Designing a nanobody against DNA-binding protein PH1060

A surface rich in charged and polar side chains is already well served by water, so a binder must repay the cost of pushing that water aside. This is the problem posed by the target here, DNA-binding protein PH1060 from Pyrococcus horikoshii. All the structures and binding effects below come from computation, and none has been measured.

Target sequence: MREMAEDIEEIRRRKLMELQRKYLEQQKAQEEAERQQALIEAQIQAILRKILTPEARERLARVKLVRPELARQVELILVQLYQAGQITERIDDAKLKRILAQIEAKTRREFRIKW

Starting nanobody: EVQLVESGGGLVQPGRSLTLSCAASGFPVSERSLGWYRQAPGKQRELVAAIFLDVTSYADSVKGRFTISRDNAKNSIYLQMNSLRPEDTALYYCAAVDLFRPPPITYWGQGTQVTVSS

Predicted starting complex, target first:
């Protein structure tokens, strides 16, 4: 009776330790994912500082406040152009304005086609 | 399927002009960033010119001599090469970058040879 109760208590203790270990593993995975996202974001912003003039960065920041999804799409496109080696000069405000308008028009056209 | 087919290369004398063409299939040229790259023997492949929407970019070595253009109706891009020099001798590639998918995918043509020699 007493040995059987001790065996049950030991099984309960092992189960609790397994649950705690699983929780800590999930928390560690979450923290790693957040760290990876922060590194990616920092890299994106560093690239944008290189390839946009200050005036263009200010416009993009203003667009981000009102239209965050459009701004994000443009940020990623510009980073991808940079990584493809297709940016030869810093993008000034006039060029960024044209890029924003054209991507917005393209997105609106794709939305209408799907509907 | 995505395909890029270059044409228009050849042997030309210095100072002459040549027009390269790149016919695209499997996607509208209006939807991607496209460009011309070149690779001389023993050298790394380098960007010559690129076009995305209405924005063009050129390598410093070709500015003022080369012009990239796009014809959406023919689904093609072109490279007008003027005042050709022996150092422009290279295998010229058309490339398209799918910018709306992370990670970006680059599609390459097979290339067309341009040789500038007396």
């Amino acid at each position: 009776m007493r040995e059987m109760a001790e065996d049950i208590e030991e099984i309960r203790r092992r189960k609790l330790m397994e649950l705690q270990r699983k929780y800590l593993e999930q928390q560690k995975a979450q923290e790693e994912a957040e760290r990876q996202q922060a590194l990616i974001e920092a890299q994106i912003q560093a690239i944008l500082r290189k390839i946009l003039t200050p005036e263009a960065r200010e416009r993009l920041a203003r667009v981000k406040l009102v239209r965050p999804e459009l701004a994000r799409q443009v940020e990623l496109i510009l980073v991808q152009l940079y990584q493809a080696g297709q940016i030869t000069e810093r993008i000034d405000d006039a060029k960024l304005k044209r890029i924003l308008a054209q991507i917005e028009a393209k997105t609106r056209r794709e939305f209408r086609i799907k509907w | 399927e995505v395909q890029l087919v270059e044409s228009g290369g050849g042997l030309v004398q210095p100072g002459r002009s040549l027009t390269l063409s790149c016919a695209a299939s499997g996607f509208p040229v209006s939807e991607r960033s496209l460009g011309w790259y070149r690779q001389a023997p023993g050298k790394q492949r380098e960007l010559v010119a690129a076009i995305f929407l209405d924005v063009t970019s050129y390598a410093d070595s070709v500015k003022g001599r080369f012009t990239i253009s796009r014809d959406n109706a023919k689904n093609s891009i072109y490279l007008q090469m003027n005042s050709l020099r022996p150092e422009d001798t290279a295998l010229y590639y058309c490339a398209a970058v799918d910018l709306f998918r992370p990670p970006p995918i680059t599609y390459w043509g097979q290339g067309t040879q341009v040789t500038v020699s007396s």

Residues are numbered sequentially along each chain, with no antibody numbering scheme. Each mutant carries replacements in the working design, the best nanobody so far, which is initially the starting sequence.

Q: Is p.Ile105Leu, in CDR3, predicted to improve on the working design?

A: No, the two are roughly equal. The starting nanobody cannot be placed reliably on the target, and the mutant's Leu105 finds no lasting partner there. Exchanging one branched hydrocarbon for its isomer appears to offer nothing new, and Ile105 stays.

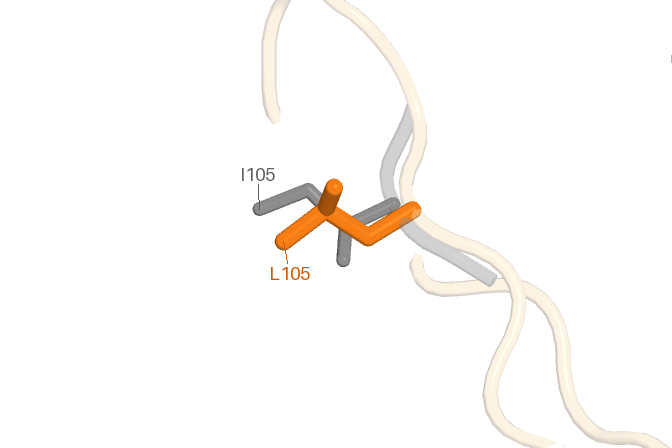
The p.Ile105Leu site, with the old side chain gray and the new one orange; target residues, blue in other close-ups, are too distant to be drawn. Dashes in these pictures mark polar contacts in a single prediction; the text follows the consensus of the predictions, so the two can differ.

Q: Does p.Gly35Gln, in CDR1, make the nanobody stick better?

A: No, predicted binding is worse, and Gly35 stays. Glutamine adds bulk where there was no side chain, but neither version has a dependable pose, so contacts cannot explain the loss.

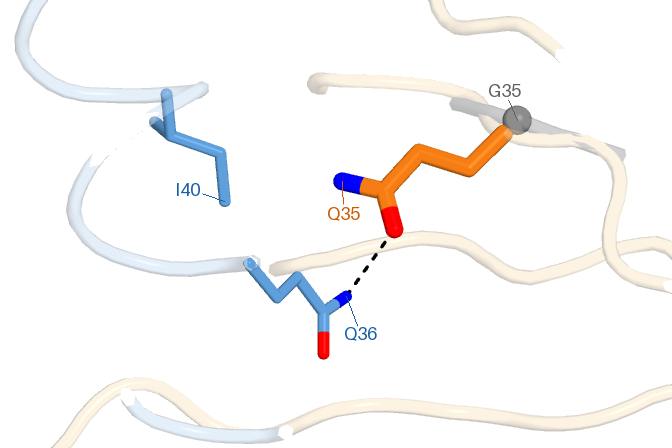
The p.Gly35Gln site beside target Gln36 and Ile40, with the old binder overlaid on the new pose.

Q: Is p.Glu31Tyr in CDR1, together with p.Leu53Asn in CDR2, favourable or unfavourable for binding?

A: Unfavourable, by prediction, and both are dropped. An acid becomes aromatic while a hydrocarbon becomes an amide. The binding geometry is uncertain before and after, and neither replacement can be singled out.

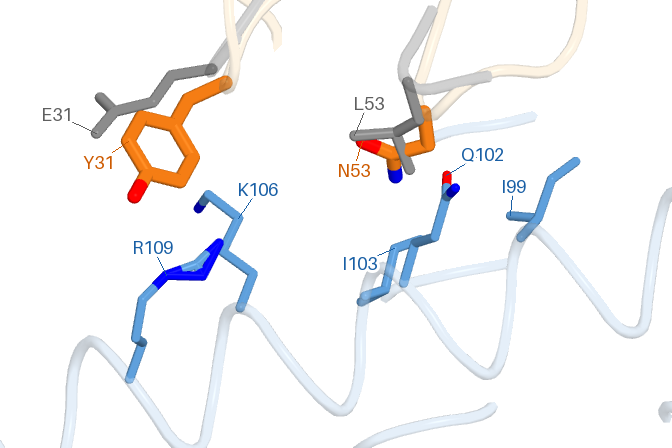
The p.Leu53Asn and p.Glu31Tyr sites with target Ile99, Gln102, Ile103, Lys106 and Arg109.

Q: Will the target be bound less tightly after p.Ser57Phe in CDR2 and p.Arg101Gln in CDR3?

A: No, it is predicted to be bound far more tightly. A credible pose now emerges, in which binder Phe57 rests against Ile87 and Ile91 of a target loop, while binder Gln101 only grazes target Gln80. An aromatic ring can shield those isoleucines from water as a small, polar serine cannot. That makes Phe57 the likelier cause, although removing the arginine may also help. Both replacements enter the working design.

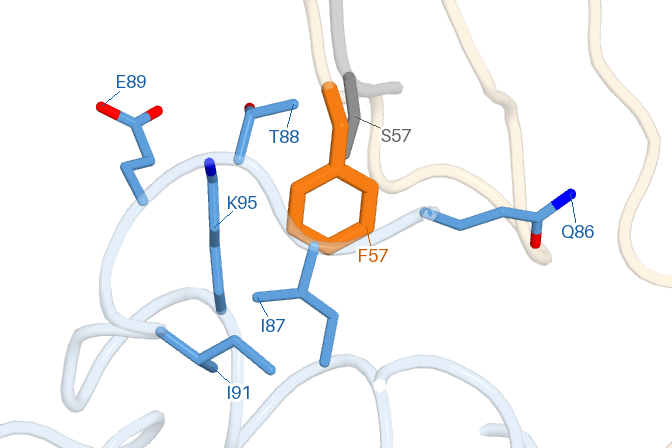
The p.Ser57Phe site with target Gln86, Ile87, Thr88, Glu89, Ile91 and Lys95.

Q: Is the mutant with p.Phe57Ser and p.Gln101Pro predicted to be an improvement?

A: No, it is a large step backward and is discarded. Binder Ser57 hydrogen-bonds to target Thr88 and lies against target Glu89, but gives up both isoleucines. Binder Pro101 makes no consistent contact. Elsewhere, binder Tyr37 loses its hydrogen bond to the target Ala84 backbone, while the binder Leu53 backbone gains one to target Gln102. The new polar contacts seem a poor substitute for the buried ring, though the proline may share the blame.

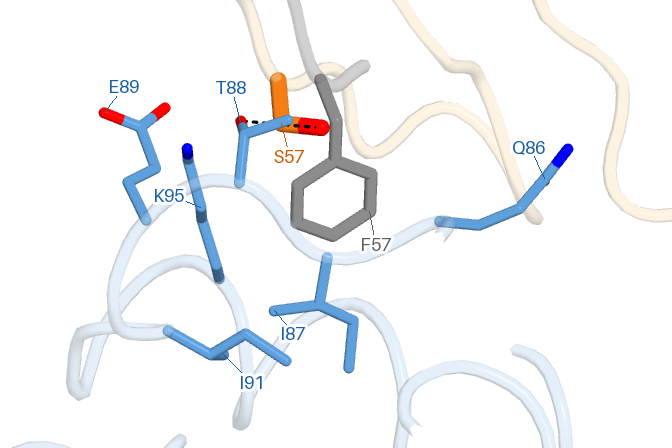
The p.Phe57Ser site with target Ile87, Thr88, Glu89 and Ile91.

Q: Do p.Phe57Asn and the CDR3 replacement p.Pro102Asn help the nanobody hold on?

A: No, computed binding is far worse, and neither is kept. Binder Pro102 only brushes target Gln80, whereas Phe57 covers the target isoleucines, and with asparagine at both positions no reliable pose remains. An amide is probably too polar for that patch, although losing the proline could also loosen CDR3.

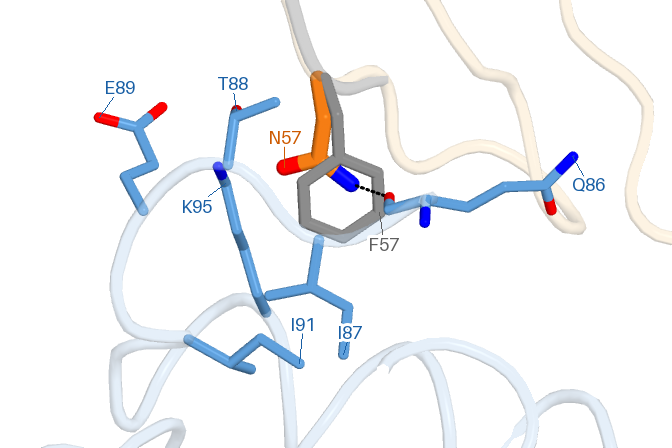
The p.Phe57Asn site with target Gln86, Ile87, Thr88 and Ile91.

Q: Is p.Glu31Tyr alone favourable or unfavourable?

A: Neither; the prediction looks neutral. Binder Glu31 scarcely reaches target Lys106, whereas Tyr31 lies against it and hydrogen-bonds to target Arg109. Binder Leu53 also gains contact with target Ile99 and Lys106. These additions bring no clear benefit, perhaps because lysine and arginine are equally well served by water. Glu31 stays.

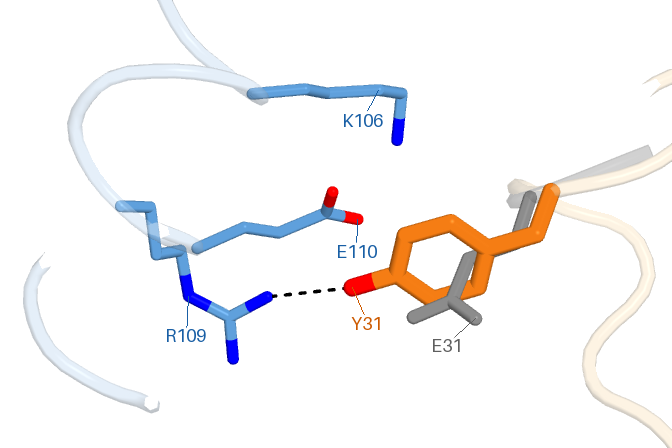
The p.Glu31Tyr site with target Lys106, Arg109 and Glu110.

Q: Will the grip on the target loosen after p.Phe52Arg in CDR2 and p.Pro102Ser in CDR3?

A: Yes, the modelled grip is far weaker, and the pair is rejected. Binder Phe52 sits on Ile77 and Leu81 of a target helix, while Pro102 is marginal to the interface. The mutant has no trustworthy pose. Putting a charge against those hydrocarbons is a plausible cause, but the proline's loss is not tested separately.

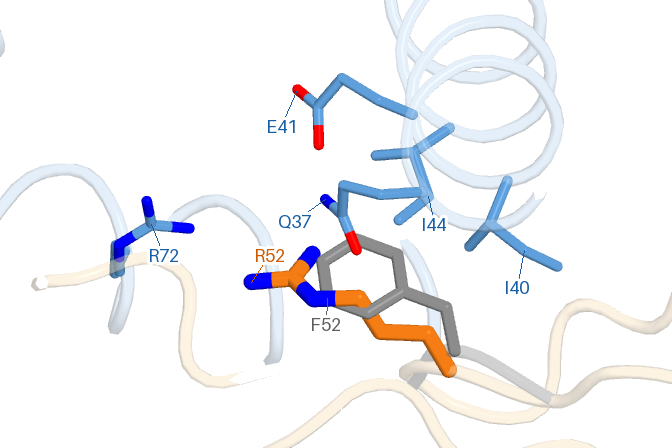
The p.Phe52Arg site with target Gln37, Ile40, Glu41, Ile44 and Arg72, the old binder being overlaid on the new pose.

Q: Is p.Phe100Arg, in CDR3, expected to improve on the working design?

A: Yes, slightly, and it is carried forward. Binder Phe100 leans on target Ile77, whereas Arg100 has no regular partner. However, the binder Leu99 backbone gains a hydrogen bond to target Gln80, and binder Pro104 meets target Gln83. The benefit may be indirect, with a water-loving arginine letting the loop settle differently.

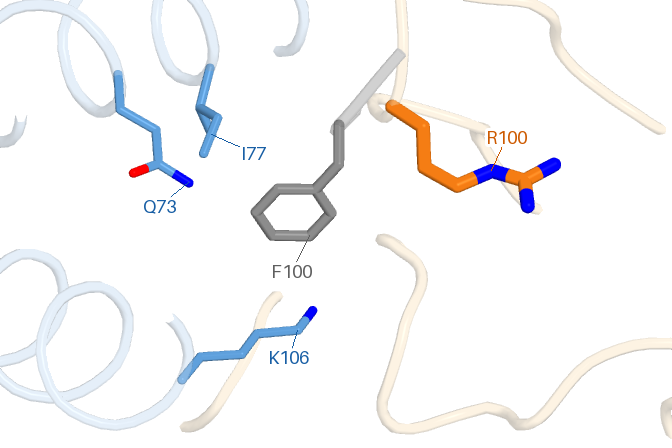
The p.Phe100Arg site with target Gln73, Ile77 and Lys106.

Q: Do p.Tyr58Glu in CDR2 and p.Val97Thr in CDR3 make the binder stick better?

A: No, predicted binding stays roughly where it was, so neither is adopted. Binder residue 58 hydrogen-bonds to target Thr88 through its backbone, which glutamate preserves. Binder Val97 rests on target Ala84 and Gln86, and the similarly shaped Thr97 trades that packing for a hydrogen bond to Gln86, apparently an even exchange.

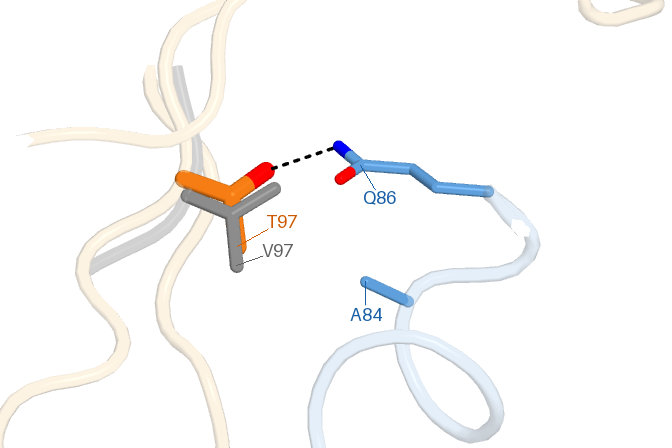
The p.Val97Thr site with target Ala84 and Gln86.

Q: Does p.Gln101Tyr count as favourable or unfavourable?

A: Neither; its computed effect is neutral. Glancing contact with target Gln80 becomes a hydrogen bond from the binder backbone, which makes no direct use of the ring. Binder Asp54 gains a salt bridge to target Arg98 but stops resting on target Gln102. Gln101 stays.

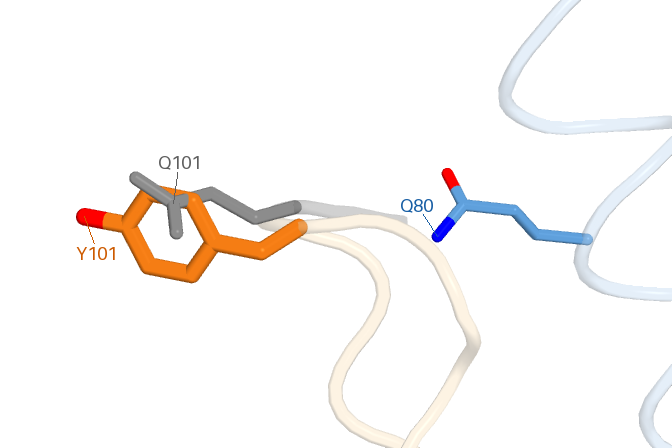
The p.Gln101Tyr site with target Gln80.

Q: Will the target be held less tightly after p.Phe57Ser and the CDR3 replacement p.Pro104Asn?

A: Yes, far less tightly in the prediction, and both are discarded. Binder Ser57 leaves the isoleucines and merely skims target Gln86 and Thr88. Binder Asn104 keeps the proline's contact with target Gln80 but loses Gln83 and Ala84. Backbone hydrogen bonds from binder Thr56 to target Lys95 and from binder Leu99 to target Gln80 also disappear. Removing Phe57 has now accompanied a large loss with three different partner replacements, which strongly suggests that the ring is an anchor.

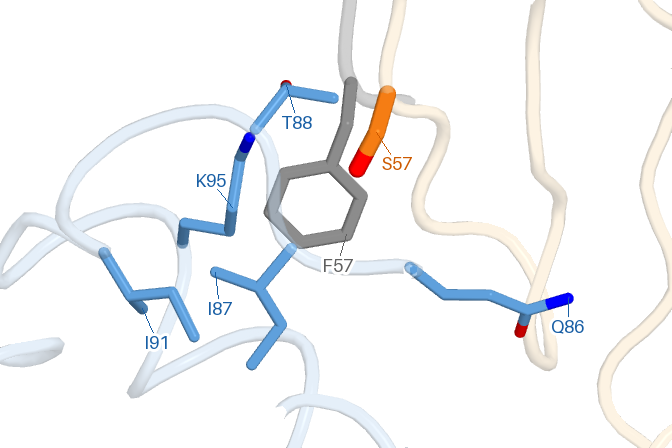
The p.Phe57Ser site with target Gln86, Ile87, Thr88, Ile91 and Lys95.

Q: Is p.Leu34His in CDR1, combined with p.Pro104Ala, predicted to be an improvement?

A: Yes, and both join the working design. Binder His34, like the leucine, hardly touches target Gln86, and Ala104 retains only the contact with target Gln80. The binder Leu99 backbone loses its hydrogen bond. The gains lie elsewhere: target Gln86 now hydrogen-bonds to binder Tyr37 and meets the Phe57 ring, and binder Asp54 pairs with target Arg98. A subtle reseating of the nanobody may explain the benefit, but neither replacement can claim it alone.

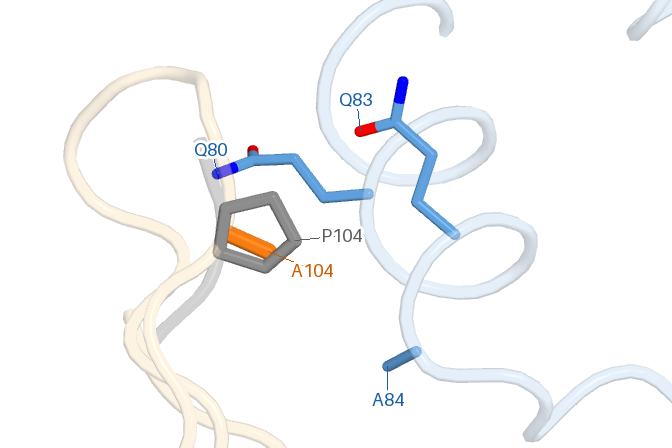
The p.Pro104Ala site with target Gln80, Gln83 and Ala84.

Q: Does the nanobody stick better with p.Tyr58His and p.Gln101Ser?

A: No, modelled binding is about the same, and neither is kept. Binder His58 preserves the backbone hydrogen bond to target Thr88, and Ser101 grazes target Gln80 just as glutamine does. Extra contacts from binder Phe52 to target Ile103 and from binder Phe57 to target Thr88 make no evident difference.

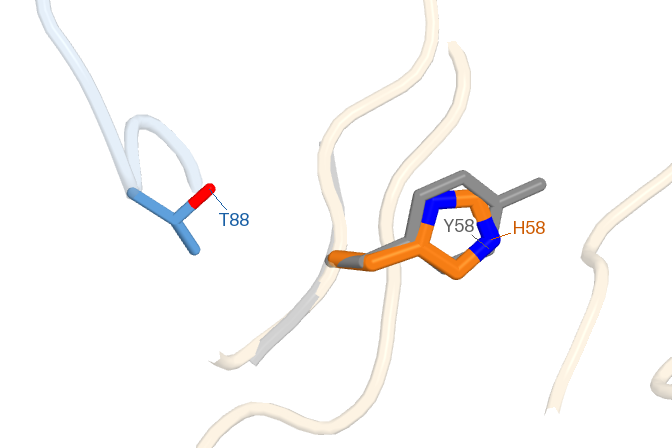
The p.Tyr58His site with target Thr88.

The best design overall carries p.Leu34His, p.Ser57Phe, p.Phe100Arg, p.Arg101Gln and p.Pro104Ala. It is predicted to bind far better than the starting nanobody, with moderate confidence in the interface.

Final sequence: EVQLVESGGGLVQPGRSLTLSCAASGFPVSERSHGWYRQAPGKQRELVAAIFLDVTFYADSVKGRFTISRDNAKNSIYLQMNSLRPEDTALYYCAAVDLRQPPAITYWGQGTQVTVSS

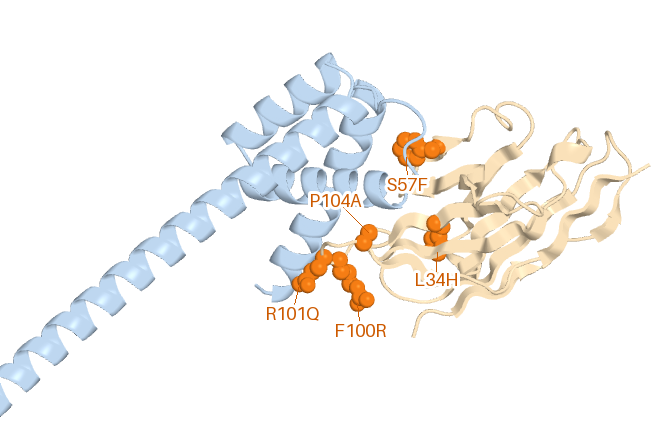
The whole final complex, with the target pale blue, the binder pale orange and the side chains that differ from the start as orange spheres.

The predictions favour a binder that covers this target's hydrophobic patches with CDR2. The strongest case is for a large nonpolar side chain at binder position 57, where phenylalanine meets target Ile87 and Ile91. Binder Phe52 on target Ile77 and Leu81 also seems worth preserving, on the evidence of one double mutant. Polar partners surround these rings: binder Ser33 and Tyr37 hydrogen-bond to target Gln86, and binder Glu31, Asp54 and Lys63 form salt bridges with target Lys106, Arg98 and Glu89, respectively.

Binder position 58 works through its backbone and accepts varied side chains, position 101 accepts glutamine, tyrosine or serine, and position 100 needs no aromatic ring. The predictions give little reward for simply adding contacts at the rim, and they argue against a small polar residue at binder position 57 and, more tentatively, a positive charge at position 52.